# Fitting a minibinder to a STAS/SEC14 domain

A proline stands among acidic residues on one helix of this target, a bacterial STAS/SEC14 domain-containing protein, with a leucine and a phenylalanine close by. A 63-residue minibinder was varied against this surface. Every structure and binding outcome here came from computation, and none was checked by experiment.

Target sequence: MFESEYARCEYIEKDNVVFHTWKKEAHYDDYRDPVKASLELLRDHENSVFIVDARNGFEDVPEDVEWGFKWFLPELKKTGCKIWGFILPQVCQIEGEIDLWTKEIEKNFRVIRAESYEDIVKQIGVGV

Starting binder: PTFEELLEELKATDKLSLEELAELFKKYGGIYREYRKKNKNEPESKWAYRKMILIAIELAKKQ

Structure prediction before any mutation:
Amino acid sequence: MFESEYARCEYIEKDNVVFHTWKKEAHYDDYRDPVKASLELLRDHENSVFIVDARNGFEDVPEDVEWGFKWFLPELKKTGCKIWGFILPQVCQIEGEIDLWTKEIEKNFRVIRAESYEDIVKQIGVGV
Amino acid sequence: PTFEELLEELKATDKLSLEELAELFKKYGGIYREYRKKNKNEPESKWAYRKMILIAIELAKKQ
């Protein structure tokens, strides 16, 4: 388990989920350290589902966008993760940015969006 | 800009070299920062951010 001022990252054994929760806006090391911790959990639990709670989500700075596509996404593909869930608020101010991310990531992952953790887990079972 | 306009721009970027894409990424990242300082919710800020993301996707494909 990882926890900082900015994020919490944990493995939920009963669901086989790596659960990454954003607590507040984070950039550079404050952003990248939790993301790296989630990646390590995904490496440790092959074929686990990746769920990001982005209800406190934010726009990434350009440097972190480049890092995410150049490093994080390729590394995530190597973990065997097949499903990437997003927990989003009913009114999502970053929805347009998530739509663009989804266009790219859905080439390799099944993308699930919901308003709660429980709703994502239910959808995993439906989309088998 | 509309989603369709963003998609059309993506088609154009797939023909650019890695060096040209890296330069455009820096350009739109800089534009985004300037508009965000003024008002992050202005259409220009959102437009620049979306272009930056589209370019980053293309950079990732070429690397």

Each trial mutated the best binder so far, called the reference, and was compared with it. The starting binder could not be placed on the target with confidence.

## The end of binder helix 3

In trial 1, A60G was predicted to bind far better. The binder now took a defined position, with G60 only grazing the target's E66, F69 and K70. Since glycine has no side chain to offer, removing alanine's methyl group may have let the helix settle closer. This variant became the reference.

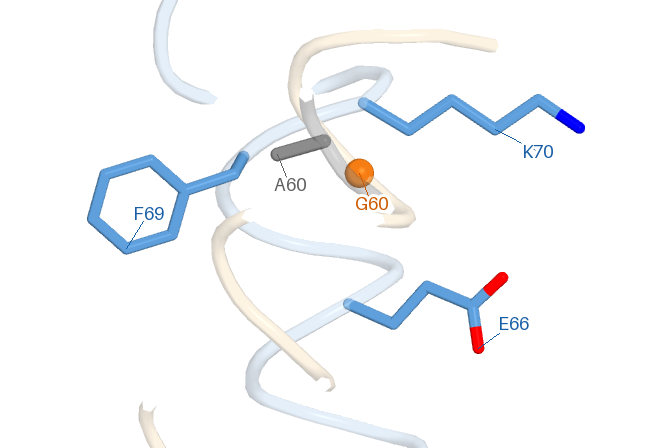
A60G near the target's E66, F69 and K70, with the old binder laid onto the new pose, the old side chain in gray, the new residue in orange and target residues in blue. Each close-up shows one of several predicted models, with close polar atoms joined by dashes; only those that persist from model to model count as bonds in the text.

## The acidic rim

Trial 2, Y49H, gave a poorer predicted binder. In helix 3, the tyrosine had rested against the target's E59 and hydrogen-bonded to its E97. Histidine kept only the E59 contact, probably because it was too short to stand in for the tyrosine hydroxyl.

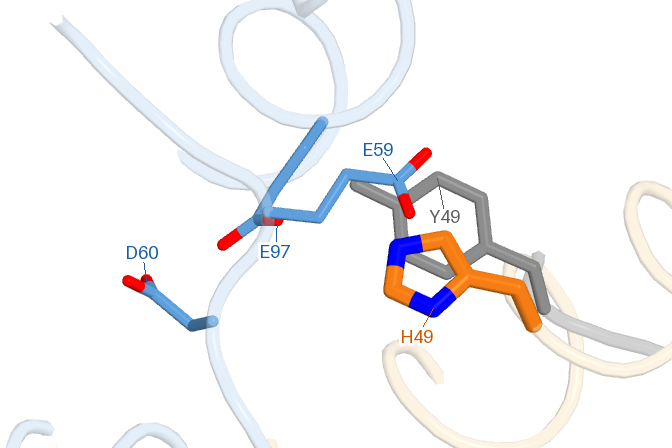
Y49H with the target's E59, D60 and E97.

Y32F+K40R, in trial 3, was predicted to be highly deleterious. Position 32 in helix 2 still touched the target's P62 and added its E59, while loop residue 40 traded a faint E59 contact for a salt bridge to the target's E25. However, the binder shifted: its Y49 lost the hydrogen bond to the target's E97, and its A56 left the target's P62 and V65. The new contacts apparently did not compensate.

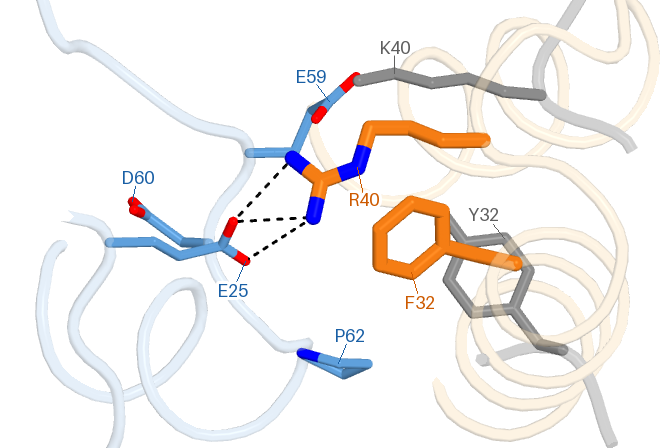
Y32F+K40R with the target's E25, E59, D60 and P62.

In trial 4, R33Q was expected to be a much weaker binder. This helix 2 arginine had lain against the target's V61 and formed a salt bridge with its E63. Glutamine, shorter and uncharged, held no lasting contact with the target.

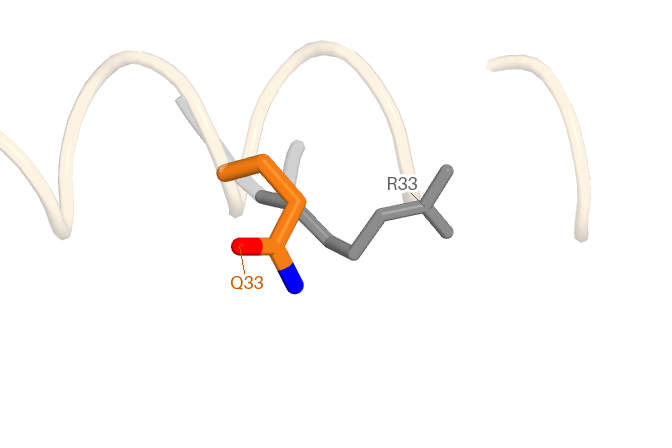
R33Q, with the old binder laid onto the new pose and no target residue near enough to draw.

## Around the target's P62 and E63

Trial 5 introduced A56V, which was predicted to be very harmful. The helix 3 alanine had nestled among the target's P62, V65 and E66, whereas the valine variant had no reliable placement. The space probably had room for a methyl group but not a branched side chain.

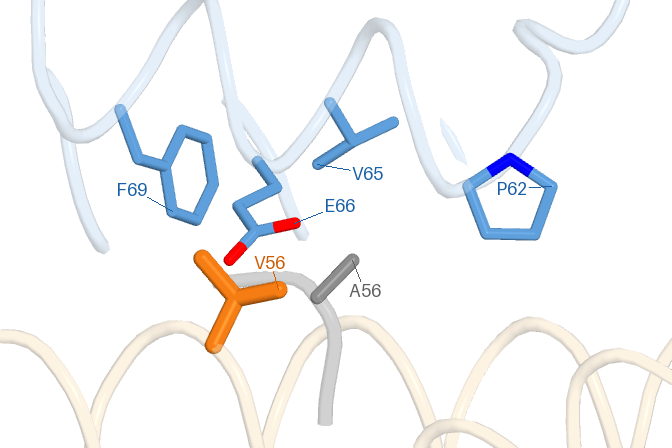
A56V with the target's P62, V65, E66 and F69.

R33K was predicted to bind far worse in trial 6. Lysine kept the positive charge yet held neither the target's V61 nor its E63, and the binder's R36 also lost its salt bridge to the target's E59. Taken with R33Q, this suggested that the site needed arginine's reach and broad guanidinium group as well as its charge.

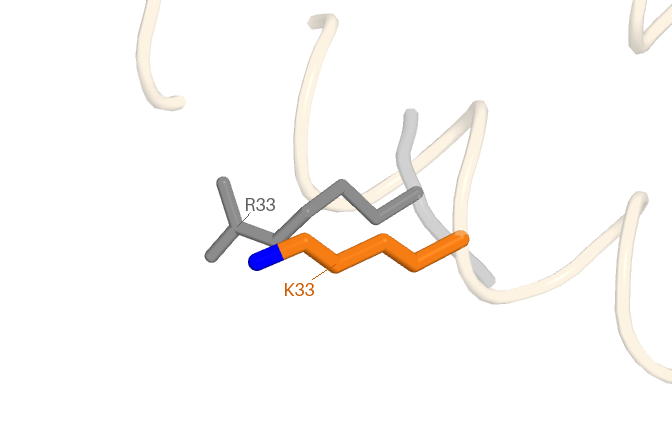
R33K, with the old binder laid onto the new pose and no target residue within drawing range.

## The hydrophobic patch and its borders

Trial 7 combined F25N+K61E and gave a much poorer predicted binder. F25 in helix 2 had covered the target's P62, E63 and E66. K61 in helix 3 had touched the target's F69 and formed a salt bridge with its E104, despite lying near its like-charged K107. The variant could not be positioned with confidence. Losing the aromatic ring or facing E104 with another acid could each explain this.

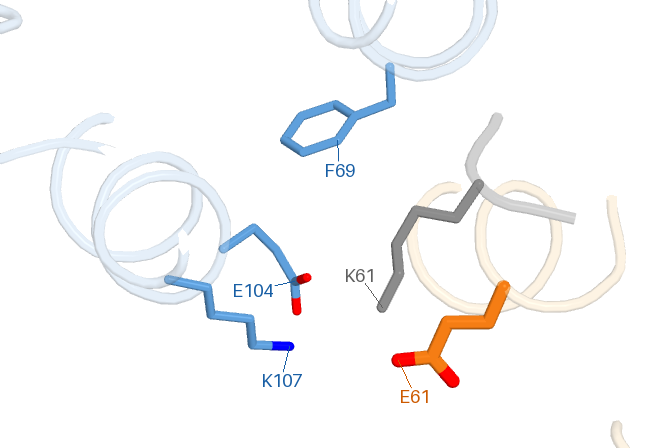
K61E with the target's F69, E104 and K107, the variant laid onto the earlier design's pose.

In trial 8, I53N+I57V was predicted to be strongly deleterious. Both positions lay in helix 3. Isoleucine 53 had spanned the target's V65 and L100, but asparagine reached only L100; valine 57 retained the target's F69, L100 and E104. The binder's R50 and L54 also slipped off L100. A thinner, more polar core was a plausible cause, though the mutations were not separated.

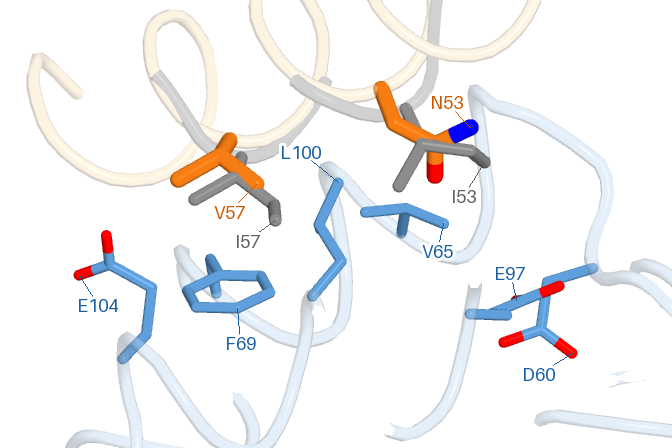
I53N+I57V with the target's V65, F69, E97, L100 and E104.

Trial 9, I57F, was expected to be a far weaker binder. Isoleucine had fitted against the target's F69, L100 and E104, but with phenylalanine the binding position became uncertain. The rigid ring was probably too bulky for that space.

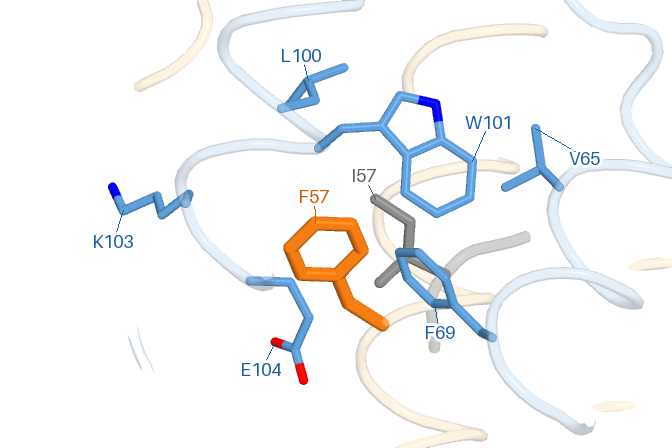
I57F with the target's V65, F69, L100, W101 and E104.

## Along the target's E66 and L100

Q63F was predicted to be very harmful in trial 10. The binder's terminal glutamine had hydrogen-bonded to the target's E66 and leaned on its K70. Phenylalanine could not supply that bond and presumably suited these charged neighbors poorly; no dependable placement emerged.

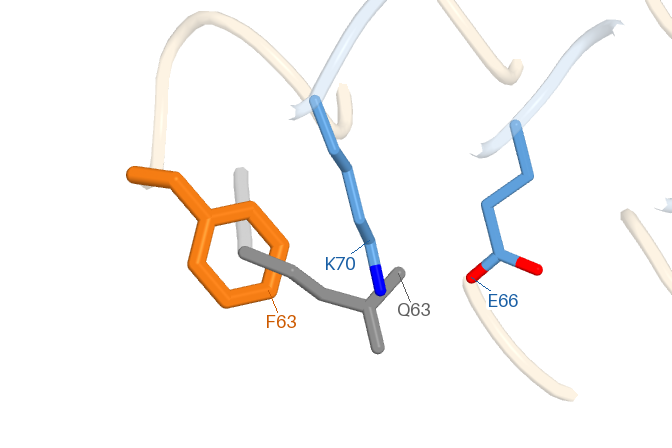
Q63F with the target's E66 and K70.

In trial 11, F25R+L59I was predicted to bind worse. Arginine 25 replaced the ring's broad contact with a salt bridge to the target's E66, which position 59 in helix 3 still touched. Meanwhile, the binder's R33 lost its bridge to the target's E63, and its Y32 left the target's P62. The new ion pair seemed a poor exchange, although L59I may also have contributed.

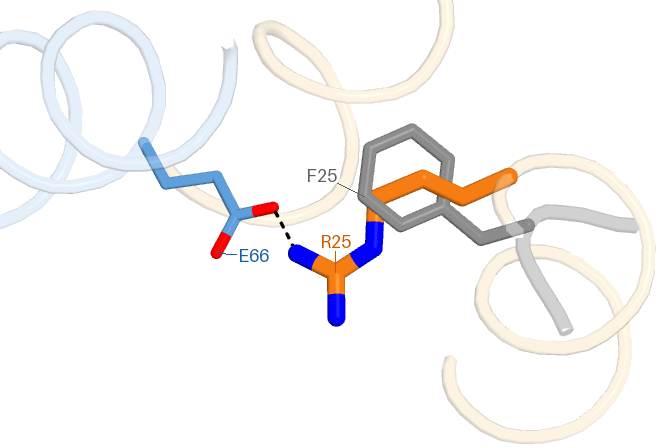
F25R with the target's E66, the old binder laid onto the new pose.

Trial 12 made I53M, a poorer predicted binder. Methionine still met the target's V65 and L100, but the binder's I57 lost touch with L100. Isoleucine's compact, branched shape may have supported the neighboring packing better than a flexible chain.

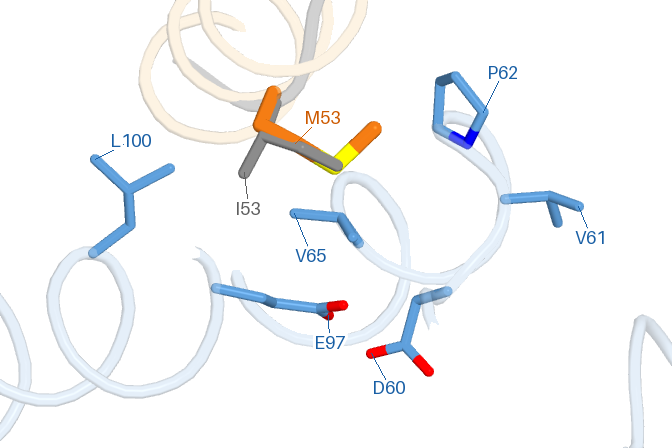
I53M with the target's P62, V65, E97 and L100.

F25L+R50Q, in trial 13, was predicted to be deleterious. Leucine 25 kept the target's P62 but no longer reached its E63 or E66. In helix 3, R50 had lain along the target's L100, whereas glutamine only brushed G96 and L100. The salt bridge from binder R33 to target E63 also disappeared. Either smaller side chain could have loosened the fit.

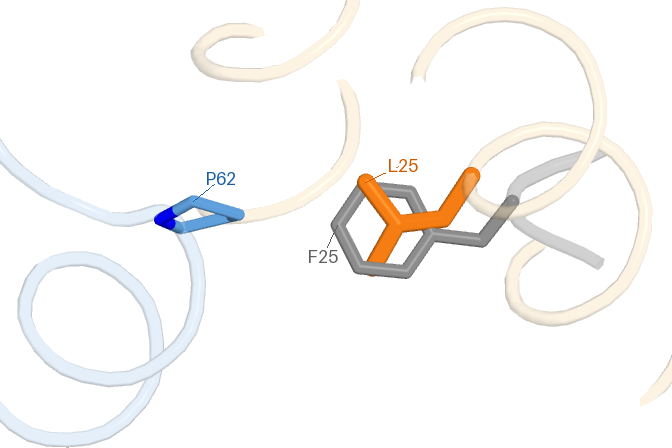
F25L with the target's P62, the old binder laid onto the new pose.

Trial 14 introduced R33G+R50G, which was expected to be a much weaker binder. It removed the side chains that had engaged the target's V61, E63 and L100, and the complex could no longer be modelled with confidence. Glycines within helices may also have destabilized the binder itself.

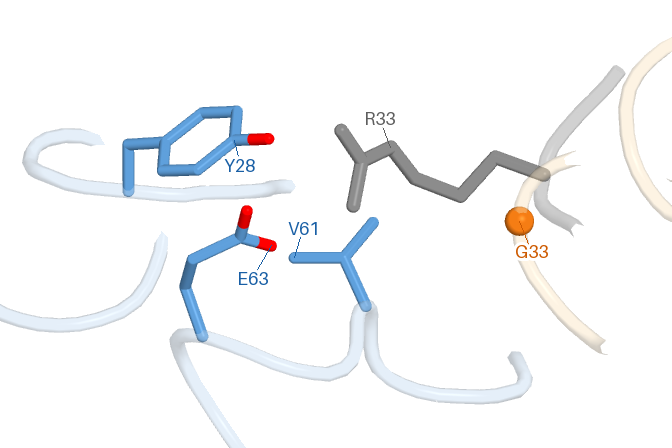
R33G with the target's Y28, V61 and E63.

## The binder's loop and the flanks of helix 3

In trial 15, K40R+L54E was predicted to bind better. Loop residue 40 still only skimmed the target's E59, and now its Q93 too. Glutamate 54 in helix 3 touched the target's L100, as leucine had. The binder's Y49 gained packing against the target's E97, while its K61 left the target's F69. These small changes did not clearly explain the gain, and neither mutation was tested alone. Both were carried into the new reference.

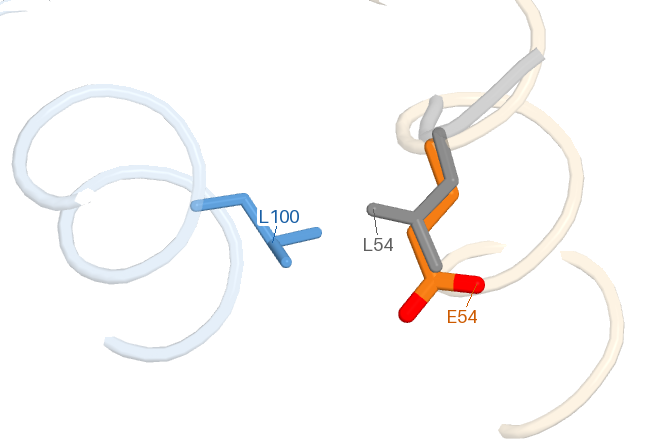
L54E with the target's L100.

L59V was predicted to be very harmful in trial 16. Valine still touched the target's E66, but the binder's Y32, R33 and Y49 lost packing against the target's P62, V61 and E97, respectively. Branching next to the backbone, shared with the isoleucine of trial 11, may have disturbed how the helix sat.

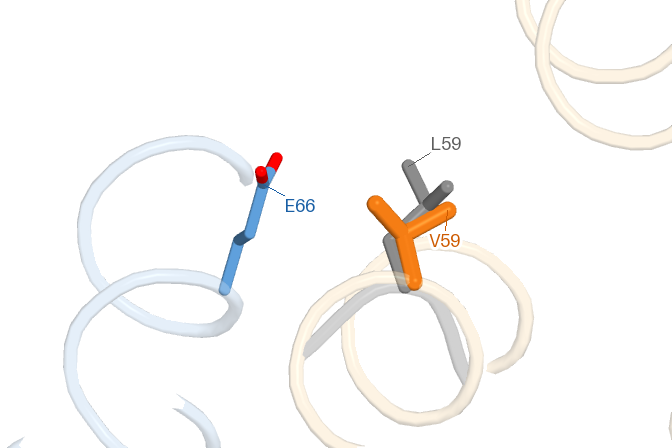
L59V with the target's E66.

## The resulting interface

The best design was that of trial 15, carrying K40R+L54E+A60G. It had a confidently modelled interface and was predicted to bind far better than the start.

Final binder: PTFEELLEELKATDKLSLEELAELFKKYGGIYREYRKKNRNEPESKWAYRKMIEIAIELGKKQ

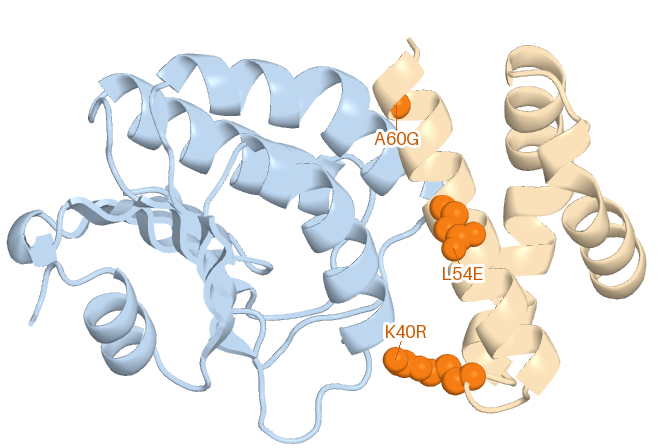
The final complex, with the target in pale blue, the binder in pale orange and the side chains that differ from the start as orange spheres.

## What this target wants

The predictions favored a closely fitted core over the target's P62, V65, F69 and L100. On the binder, that meant a small alanine at 56, isoleucines at 53 and 57, and glycine at 60, with leucine at 59 beside the target's E66. Binder F25, Y32 and M52 covered the target's P62, and binder R50 lay along its L100, although none of these was mutated alone.

Around the core, the predictions favored polar side chains matched to the target's glutamates: binder R33 to E63, Y49 to E97 and Q63 to E66. The modelled salt bridges from binder R36 to E59 and from binder K61 to E104 completed this rim. Binder R40 and E54 were favored as a pair.

The changes to avoid were added bulk at binder positions 56 and 57, methionine at 53, valine at 59, an aromatic ring at 63, and shorter substitutes at 33 or 49. Even conservative swaps were predicted to weaken binding, suggesting that shape and reach mattered as much as charge or hydrophobicity.